Sequence changes at a modelled antibody interface with a DUF982 domain protein

The target is a DUF982 domain-containing protein from Pseudaminobacter manganicus, and the sequence used here may be only one domain of it. DUF marks a domain family whose function was unknown when it was named.

Target sequence: MNRLQFFSSVRVSRGSGHPVEDIENVAEALAFLREWPVGRRGPVYRCAFNCCSAAMAMQMTAEEARKSFTGFARITGLLVDSGTPPLPVGREAKPGTLAH

The site combines helical residues, among them Pro43, Val44, Arg46, Cys47, Glu64, Arg66, Arg74 and Ile75, with loop residues such as Arg14, Trp36, Arg40, Gly77 and Leu78. It therefore offers greasy patches set among several positive charges, with Glu64 as a negative exception. The binder is an antibody Fv, a paired VH and VL, numbered sequentially along each chain as shown.

Starting design: VH: EVQLLESGGGLVQPGGSLRLSCAASGFTFDEFFMAWVRQAPGKGLEWVSLLLPIVDITYYADSVKGRFTISRDNSKNTLFLQMNRLRVEDTAVYFCVRSVVDDDGIEQLWGRGTLVTVSS VL: DIQMTQSPSTLSASVGDRVTMTCRASQTINKGLAWYQQKPGKAPKLLIYQASTLQSGIPSRFSGSGSGTEFTLTISSLQPDDVATYYCQQSFDDFTFGLGTKVEIK

Co-folded model of the target and the binder:
Amino acid sequence: MNRLQFFSSVRVSRGSGHPVEDIENVAEALAFLREWPVGRRGPVYRCAFNCCSAAMAMQMTAEEARKSFTGFARITGLLVDSGTPPLPVGREAKPGTLAH
Amino acid sequence: EVQLLESGGGLVQPGGSLRLSCAASGFTFDEFFMAWVRQAPGKGLEWVSLLLPIVDITYYADSVKGRFTISRDNSKNTLFLQMNRLRVEDTAVYFCVRSVVDDDGIEQLWGRGTLVTVSS
Amino acid sequence: DIQMTQSPSTLSASVGDRVTMTCRASQTINKGLAWYQQKPGKAPKLLIYQASTLQSGIPSRFSGSGSGTEFTLTISSLQPDDVATYYCQQSFDDFTFGLGTKVEIK
């Protein structure tokens, strides 16, 4: 597994009229956080940003960063319940590779 | 049983200092968000300080920044709030709070609170 | 800063009544809203998070709704055990609480 890859994606929505985004790795989480409005960057945002930045610097695991980003999404009300487990064969899987 | 118990409250004059303690039983602090929340008598709730899990990162409300310091001692399983240069408006019941945010939701545990009175 | 306005400040109702109380945010907070119950002399208890998700162990007569700037806590059938002050809290960019709605039995 890629050291920056999440074990499971974090699904987020910016609100009504916005598409659901699948955040699958630390770099995507940071990209999301960098687009966050500067005046709305509170403690939970700062926690997620610092954890994801530490993961990019190899000072924290991708899974720890995923948990921090999930916490940000849940507490801010962005988290979308997937409703189902991940599929056995992922869309990013190579031909002949099965997700177990 | 998992519990939080605050102590160290009392009467203090303006400009004084107090150190609040929050003793934990049944868990260790290093995997949880730990916070202090206060409530002035007859008033609403105010978030004061947050200690992030795993990393040594702290947050403070603007009203207490520079005067209050949150810390922990994992060997004593205790969270602290050092309060310096106290003001009358710091008078409140102070609650210790543990939060876990995971894939399944949010879990919170609140202490019973300790009263701090800042009065001449 | 986001201001949280709760109404009414006091609500009086009979056992069995459906009660609603509201929370308004000065800016959008999406679904980043929690509801807390606090009884006199006790610590607050989390009821609802993400605007509408009921916390484990909370009776199903409690429900939350809303998104953006307008939110509602509903008790479908008021019980004596529900006498308390109810606080909303935005958690979108910090942890600002409303001033509370005190619920009383007539």
């Amino acid at each position: 597994m890629n050291r920056l890859q999440f074990f499971s994606s974090v699904r987020v929505s910016r609100g009504s009229g916005h598409p659901v985004e699948d955040i699958e790795n630390v770099a995507e989480a940071l990209a999301f956080l960098r687009e966050w409005p500067v005046g709305r960057r509170g403690p939970v945002y700062r926690c997620a940003f610092n954890c994801c930045s530490a993961a990019m610097a190899m000072q924290m695991t991708a899974e720890e960063a995923r948990k921090s980003f999930t916490g940000f999404a849940r507490i801010t009300g962005l988290l979308v319940d997937s409703g189902t487990p991940p599929l056995p064969v992922g869309r990013e899987a190579k031909p002949g590779t099965l997700a177990h | 049983e998992v519990q939080l118990l605050e102590s160290g409250g009392g009467l203090v004059q303006p400009g004084g200092s107090l150190r609040l303690s929050c003793a934990a039983s049944g868990f260790t602090f290093d995997e949880f968000f730990m916070a202090w929340v206060r409530q002035a008598p007859g008033k609403g709730l105010e978030w004061v300080s947050l200690l992030l899990p795993i990393v040594d990162i702290t947050y403070y409300a603007d009203s207490v920044k520079g005067r209050f310091t949150i810390s922990r001692d994992n060997s004593k399983n205790t969270l602290f709030l050092q309060m310096n240069r106290l003001r009358v408006e710091d008078t409140a019941v102070y609650f210790c709070v543990r939060s876990v945010v995971d894939d399944d939701g949010i879990e919170q545990l609140w202490g019973r609170g300790t009263l701090v009175t800042v009065s001449s | 800063d986001i201001q949280m306005t709760q109404s009414p400040s006091t609500l009086s109702a009979s056992v069995g009544d459906r009660v609603t109380m509201t929370c308004r945010a000065s800016q959008t907070i999406n679904k980043g809203l929690a509801w807390y119950q606090q009884k006199p002399g006790k610590a607050p208890k989390l009821l609802i998070y993400q605007a509408s998700t009921l916390q484990s162990g909370i009776p199903s007569r409690f429900s939350g709704s809303g998104s953006g700037t307008e939110f509602t806590l509903t008790i479908s059938s008021l019980q004596p055990d529900d006498v308390a002050t109810y606080y909303c809290q935005q958690s979108f960019d910090d942890f600002t609480f409303g001033l509370g709605t005190k619920v009383e039995i007539k």

In the starting model, VH Phe33, Trp47, Leu52 and Tyr59 cover the target's Pro43 and Cys47 region, while VH Asp103 forms a salt bridge with target Arg66. On the other chain, VL Phe92 lies against target Trp36, Arg40 and Thr76, and VL Asp93 pairs with Arg40. Structures and outcomes alike are computed: each verdict reports how a prediction model sees the interface, not a laboratory measurement. Each trial alters the best design so far, called the incumbent.

Trial 1 joins VH Ile54→Val in CDR-H2 + VL Asn30→Arg in CDR-L1. The modelled interface deteriorates sharply, and the incumbent stays. VH Ile54 packs against target Met60 and Glu64; the shorter valine keeps only Met60. VL Asn30 sits at the edge of the target's 14–15 and 76–78 stretches, whereas the arginine packs on Arg14 and Leu78 and hydrogen-bonds to the backbone of Ser13. Crowding a positive charge against Arg14 may cost more than the new bond returns, though the two swaps are not separated.

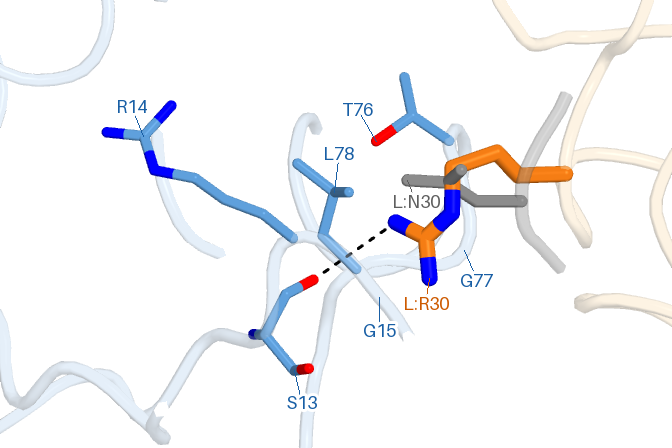
VL Asn30→Arg, with the old side chain in gray, the new one in orange and target residues including Arg14, Gly77 and Leu78 in blue. These views use one predicted model apiece and draw its polar contacts as dashes; the text follows the consensus of the predictions, so the two can differ.

Trial 2 pairs VH Ile57→Gly in CDR-H2 + VL Asn30→Thr in CDR-L1. The pair ranks better and becomes the incumbent. VH Ile57 gives up its packing on target Asn50, since glycine has no side chain to offer. VL Thr30 hydrogen-bonds to the backbone of target Thr76 and packs on Leu78. Nearby, VH Leu50 and Leu52 now pack on Pro43, while VH Ile106 loses Arg74. Threonine's mix of polar and greasy character probably suits this edge, but the credit cannot be divided.

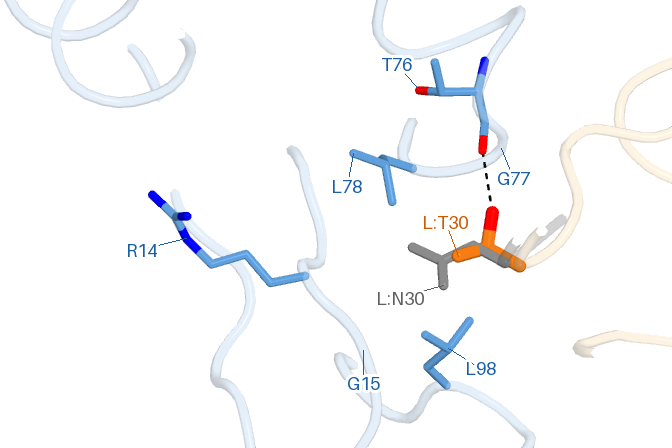
VL Asn30→Thr beside target Arg14, Thr76, Gly77 and Leu78.

Trial 3 makes one swap, VL Asp93→Asn in CDR-L3. Predicted binding is far weaker, so the swap is dropped. VL Asp93 both packs on target Arg40 and forms a salt bridge with it. Asparagine is nearly the same size and still packs there, but it carries no charge and the salt bridge disappears. Loss of that charge pairing is the likely reason.

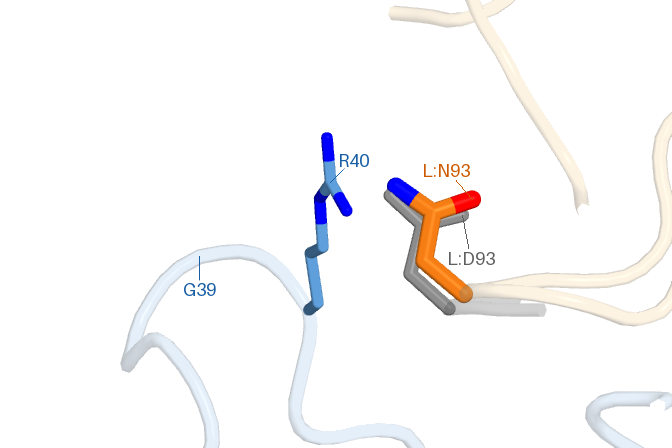
VL Asp93→Asn near target Gly39 and Arg40.

Trial 4 tests VL Ile29→Lys in CDR-L1. The swap is predicted to be severely damaging, and the incumbent is kept. VL Ile29 only brushes target Thr76, and the model cannot place the lysine reliably. A long charged chain is probably a poor stand-in for a compact greasy one here, but the uncertain placement leaves the detail open.

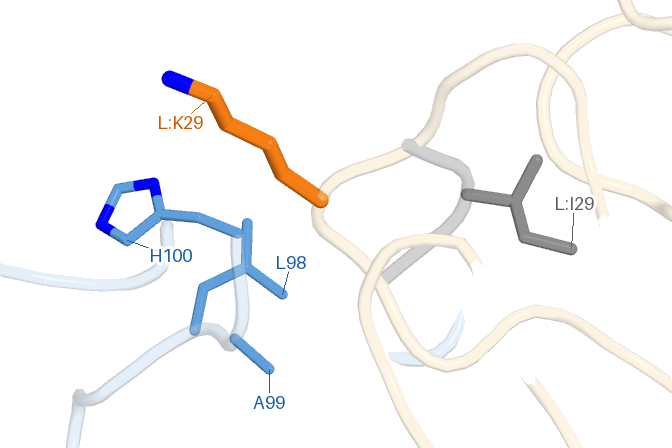
VL Ile29→Lys, with the variant laid onto the earlier design's pose, near target Leu98, Ala99 and His100.

Trial 5 changes VH Glu107→Arg in CDR-H3. The modelled interface improves, and the arginine is carried forward. Neither the old glutamate nor the new arginine holds a lasting contact with the target. The one recorded change is next door, where VH Ile106 again packs on target Arg74. That recovery may contribute, but the contacts do not explain how the swap brings it about.

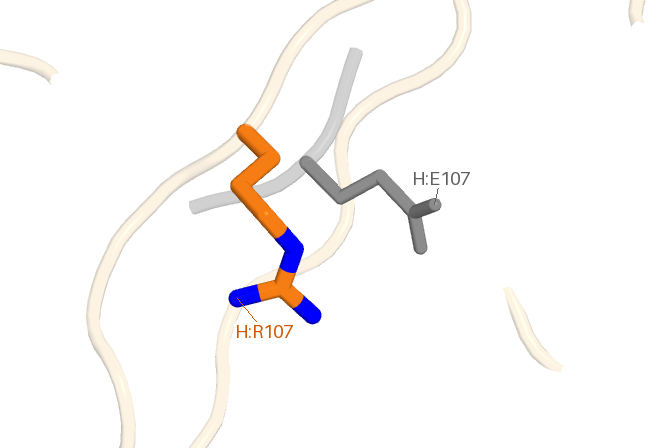
VH Glu107→Arg, with no target residue close enough to be drawn.

Trial 6 takes two aromatic residues of CDR-L3 together, VL Phe92→Leu + VL Phe95→Glu. The double swap ranks much worse and is rejected. VL Leu92 keeps target Trp36 and Arg40 but loses Thr76. VL Phe95 had packed on Pro43; the glutamate merely grazes Val44. VL Ser91 also loses its hydrogen bond to the backbone of Ile75, and VL Asp93 its salt bridge with Arg40. New hydrogen bonds from VH Tyr59 to Asn50 and from VL Gln27 to Arg40 do not make up the difference. A charged group probably fits badly beside Pro43 and Val44, although the two swaps cannot be judged apart.

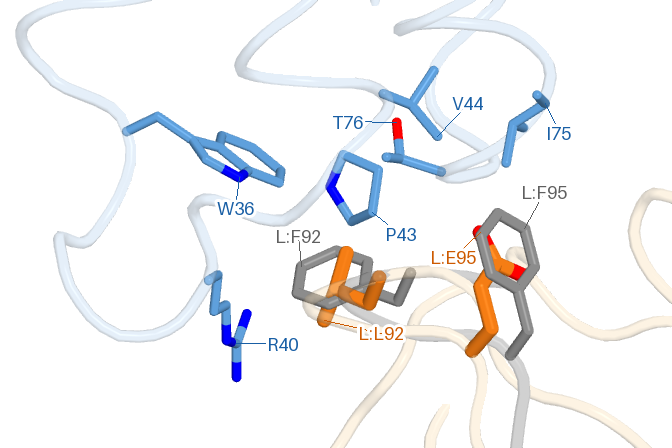
VL Phe92→Leu and VL Phe95→Glu near target Trp36, Arg40, Pro43 and Val44.

Trial 7 returns to the first of those positions alone, with VL Phe92→Val. Predicted affinity falls, and phenylalanine stays. The valine still packs on target Thr76 but no longer reaches Trp36 or Arg40, and neighbouring VL Ser91 loses its packing on Ile75. The smaller, non-aromatic side chain probably leaves too much of this pocket uncovered.

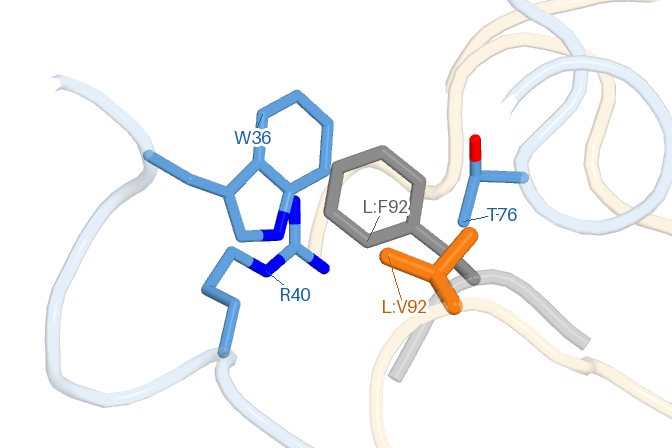
VL Phe92→Val near target Trp36, Arg40 and Thr76.

Trial 8 brings together VH Ile106→Val in CDR-H3 + VL Thr28→Asp in CDR-L1. The result ranks far below the incumbent, which remains in place. VH Ile106 packs on target Arg74, while the valine makes only marginal contact with Arg74 and Ile75. At VL 28 the hydrogen bond to Arg40 comes from the binder's backbone and survives the swap. The shorter reach of valine is the more visible loss, but no trial isolates either swap.

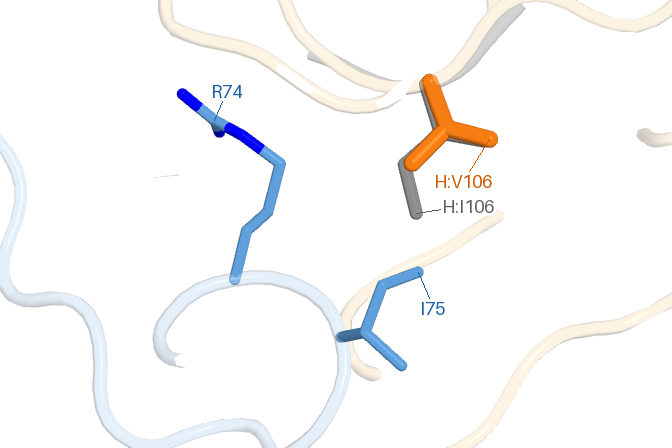
VH Ile106→Val beside target Arg74 and Ile75.

Trial 9 makes the single swap VH Asp102→Asn in CDR-H3. It is predicted to be tolerated, with essentially no change in rank, and the incumbent is retained. The contact here is a hydrogen bond from the binder's backbone to target Arg74, and it is present before and after. Because the side chain does not make that bond, exchanging aspartate for a similarly sized neutral residue plausibly matters little.

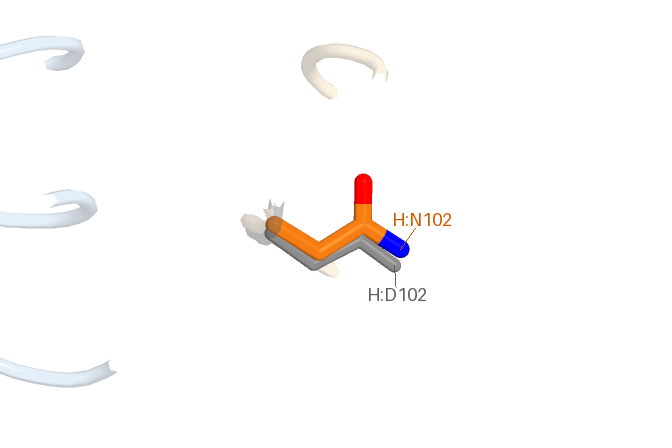
VH Asp102→Asn, with no target residue close enough to be drawn.

Trial 10 couples VH Leu50→Arg in CDR-H2 + VH Ile106→Leu in CDR-H3. The modelled interface becomes much worse, and neither swap is kept. VH Leu50 packs on target Pro43; the arginine instead packs on Glu64 and forms a salt bridge with it. VH Leu106 leaves Arg74 for Gln59. The whole binder adopts a different pose, so a sensible local charge pair evidently does not rescue the predicted interface, and the separate effects cannot be read.

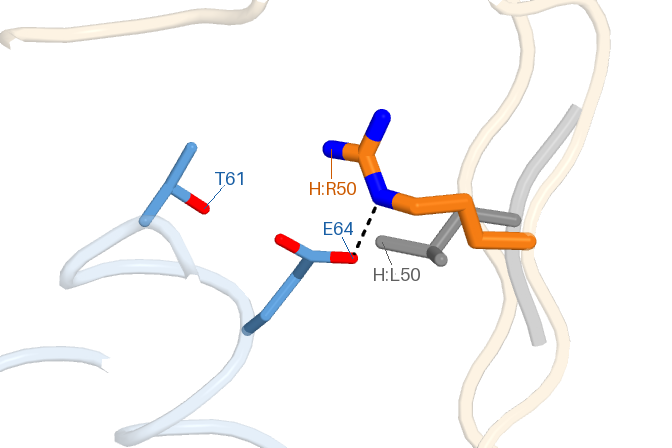
VH Leu50→Arg, with the old binder laid onto the new pose, near target Thr61 and Glu64.

Trial 11 substitutes VH Gly105→Ser in CDR-H3. Predicted binding weakens greatly, and glycine remains. Both residues lie only at the margin of target Arg74, so the contacts do not account for the size of the drop.

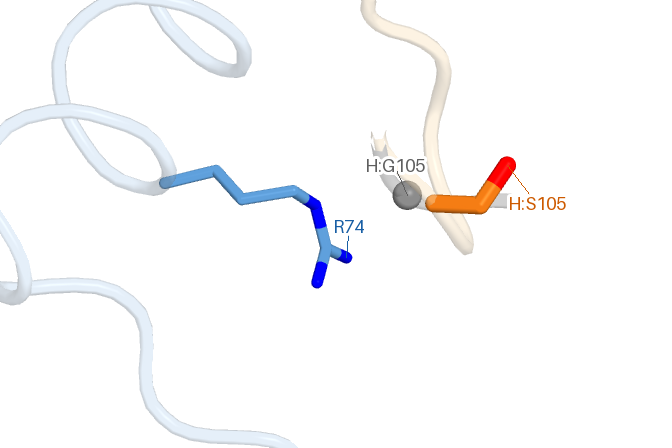
VH Gly105→Ser beside target Arg74.

Trial 12 combines VH Tyr59→Phe in CDR-H2 + VL Lys31→Pro in CDR-L1. The pair is predicted to be highly damaging and is set aside. VH Tyr59 packs on target Pro43 and Arg46, and VL Lys31 packs on Gly77; the model can place neither replacement with confidence. Phenylalanine lacks tyrosine's hydroxyl, and proline lacks lysine's long charged chain, but which loss matters is not resolved.

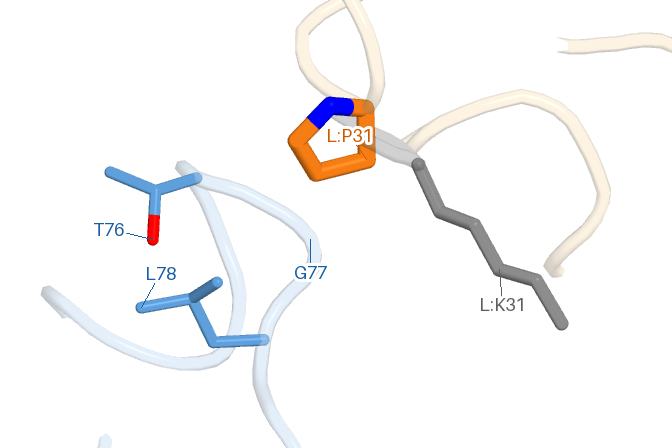
VL Lys31→Pro, with the variant laid onto the earlier design's pose, near target Thr76, Gly77 and Leu78.

Trial 13 sets VH Leu50→Gly in CDR-H2 + VL Asp93→Glu in CDR-L3. The design ranks far worse, and the incumbent holds. VL Glu93 keeps both the packing and the salt bridge with target Arg40, as its charge would allow. VH Gly50 loses Pro43, and VH Pro53 loses Cys47, while VH Val55 gains Cys51 and VH Tyr59 a hydrogen bond to Asn50. The missing leucine side chain is the likelier problem, though the longer acid is not cleared.

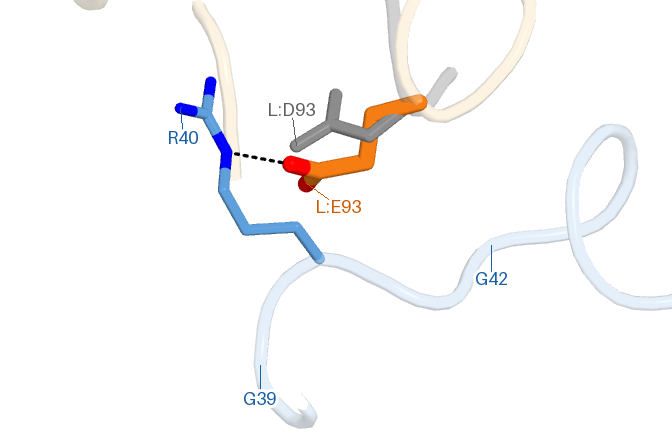
VL Asp93→Glu near target Gly39, Arg40 and Gly42.

Trial 14 joins VH Phe33→Leu in CDR-H1 + VH Asp102→Asn in CDR-H3. The pair ranks better, and both swaps enter the incumbent. VH Phe33 had only marginal contact with target Val44 and Cys47, and the leucine only grazes Ile75. Its neighbour VH Phe32, however, now packs on Val44, Gly71 and Ile75, outweighing, it seems, several lost contacts around Cys47, Met60 and Pro43. VH Asn102 keeps its backbone bond to Arg74. Since that swap alone changed nothing on the same incumbent, the gain appears to depend on VH Leu33, alone or in combination.

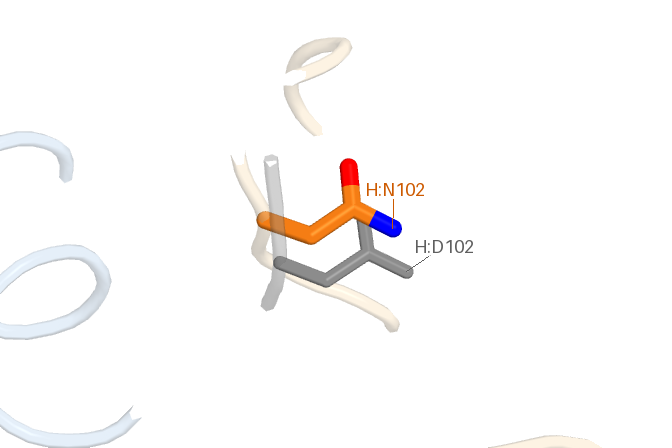
VH Asp102→Asn, with no target residue close enough to be drawn.

Trial 15 pairs VH Tyr59→Met in CDR-H2 + VL Thr30→Ile in CDR-L1. Predicted affinity falls steeply, and both swaps are discarded. VH Met59 holds target Pro43 but loses Arg46. VL Ile30 packs on Arg14 and Leu78 yet cannot replace threonine's side-chain hydrogen bond to the backbone of Thr76. The pose shifts, and VH Phe32 loses all three of its contacts. Loss of polarity at VL 30 may contribute, but the effects remain entangled.

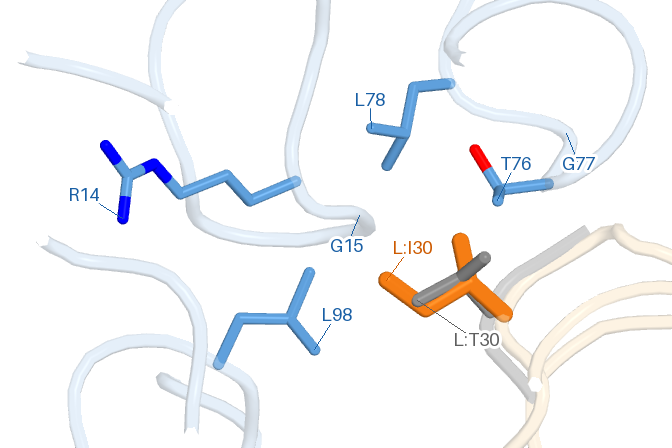
VL Thr30→Ile near target Arg14, Thr76, Gly77 and Leu78.

Trial 16 tries VH Leu33→Pro in CDR-H1. The modelled interface deteriorates badly, and leucine stays. VH Leu33 itself only grazes target Ile75, and the proline has no dependable placement. Proline's rigid ring may disturb this loop, but the contacts cannot confirm it.

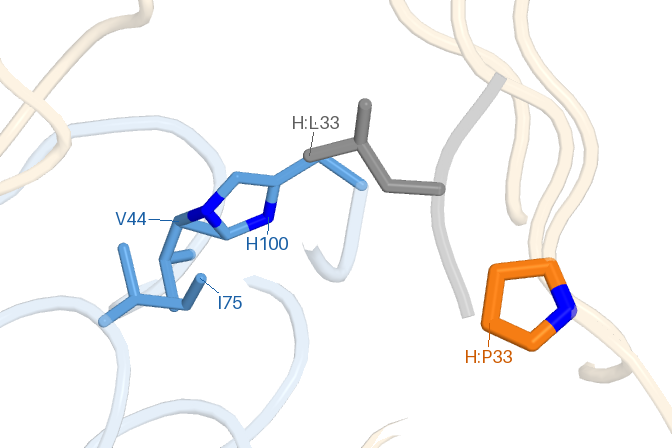
VH Leu33→Pro near target Val44, Ile75 and His100.

The best design overall is thus the one reached in trial 14. It carries VH Phe33→Leu, VH Ile57→Gly, VH Asp102→Asn, VH Glu107→Arg and VL Asn30→Thr, and it ranks far better than the starting design, with a confidently predicted interface.

Final design: VH: EVQLLESGGGLVQPGGSLRLSCAASGFTFDEFLMAWVRQAPGKGLEWVSLLLPIVDGTYYADSVKGRFTISRDNSKNTLFLQMNRLRVEDTAVYFCVRSVVNDDGIRQLWGRGTLVTVSS VL: DIQMTQSPSTLSASVGDRVTMTCRASQTITKGLAWYQQKPGKAPKLLIYQASTLQSGIPSRFSGSGSGTEFTLTISSLQPDDVATYYCQQSFDDFTFGLGTKVEIK

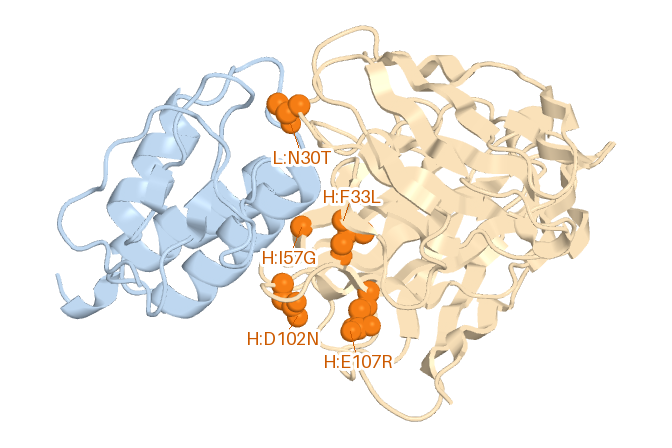
The whole final complex, with the target in pale blue, the binder in pale orange and the side chains that differ from the start as orange spheres.

Taken together, the predictions favor a binder that covers the target's greasy helical surface and answers its arginines with acids. On VH, Leu50, Leu52 and Tyr59 cover Pro43, and Phe32 covers Val44, Gly71 and Ile75. Position 50 appears to want a greasy side chain, and position 59 tyrosine, though every swap at either came with another. VH 33 accepts leucine but not proline. VH Ile106 packs on Arg74, and both shorter and reshaped replacements accompany large predicted losses, again never in isolation. VH Gly105 is best left alone, for reasons the contacts do not show.

The acids matter where they meet arginine. VL Asp93 should keep its negative charge opposite Arg40, and VH Asp103 pairs with Arg66 throughout the accepted designs, although it is never tested. VH 102 can be neutral because its bond comes from the backbone. VL 92 calls for a large aromatic residue against Trp36, Arg40 and Thr76, and VL 95 probably for a greasy one near Val44. VL 30 seems to favor a small residue with a hydroxyl, next to Thr76 and Leu78. What the predictions advise against is lysine at VL 29, loss of charge at VL 93 and, more tentatively, arginine at VL 30 near Arg14 or at VH 50 in place of leucine.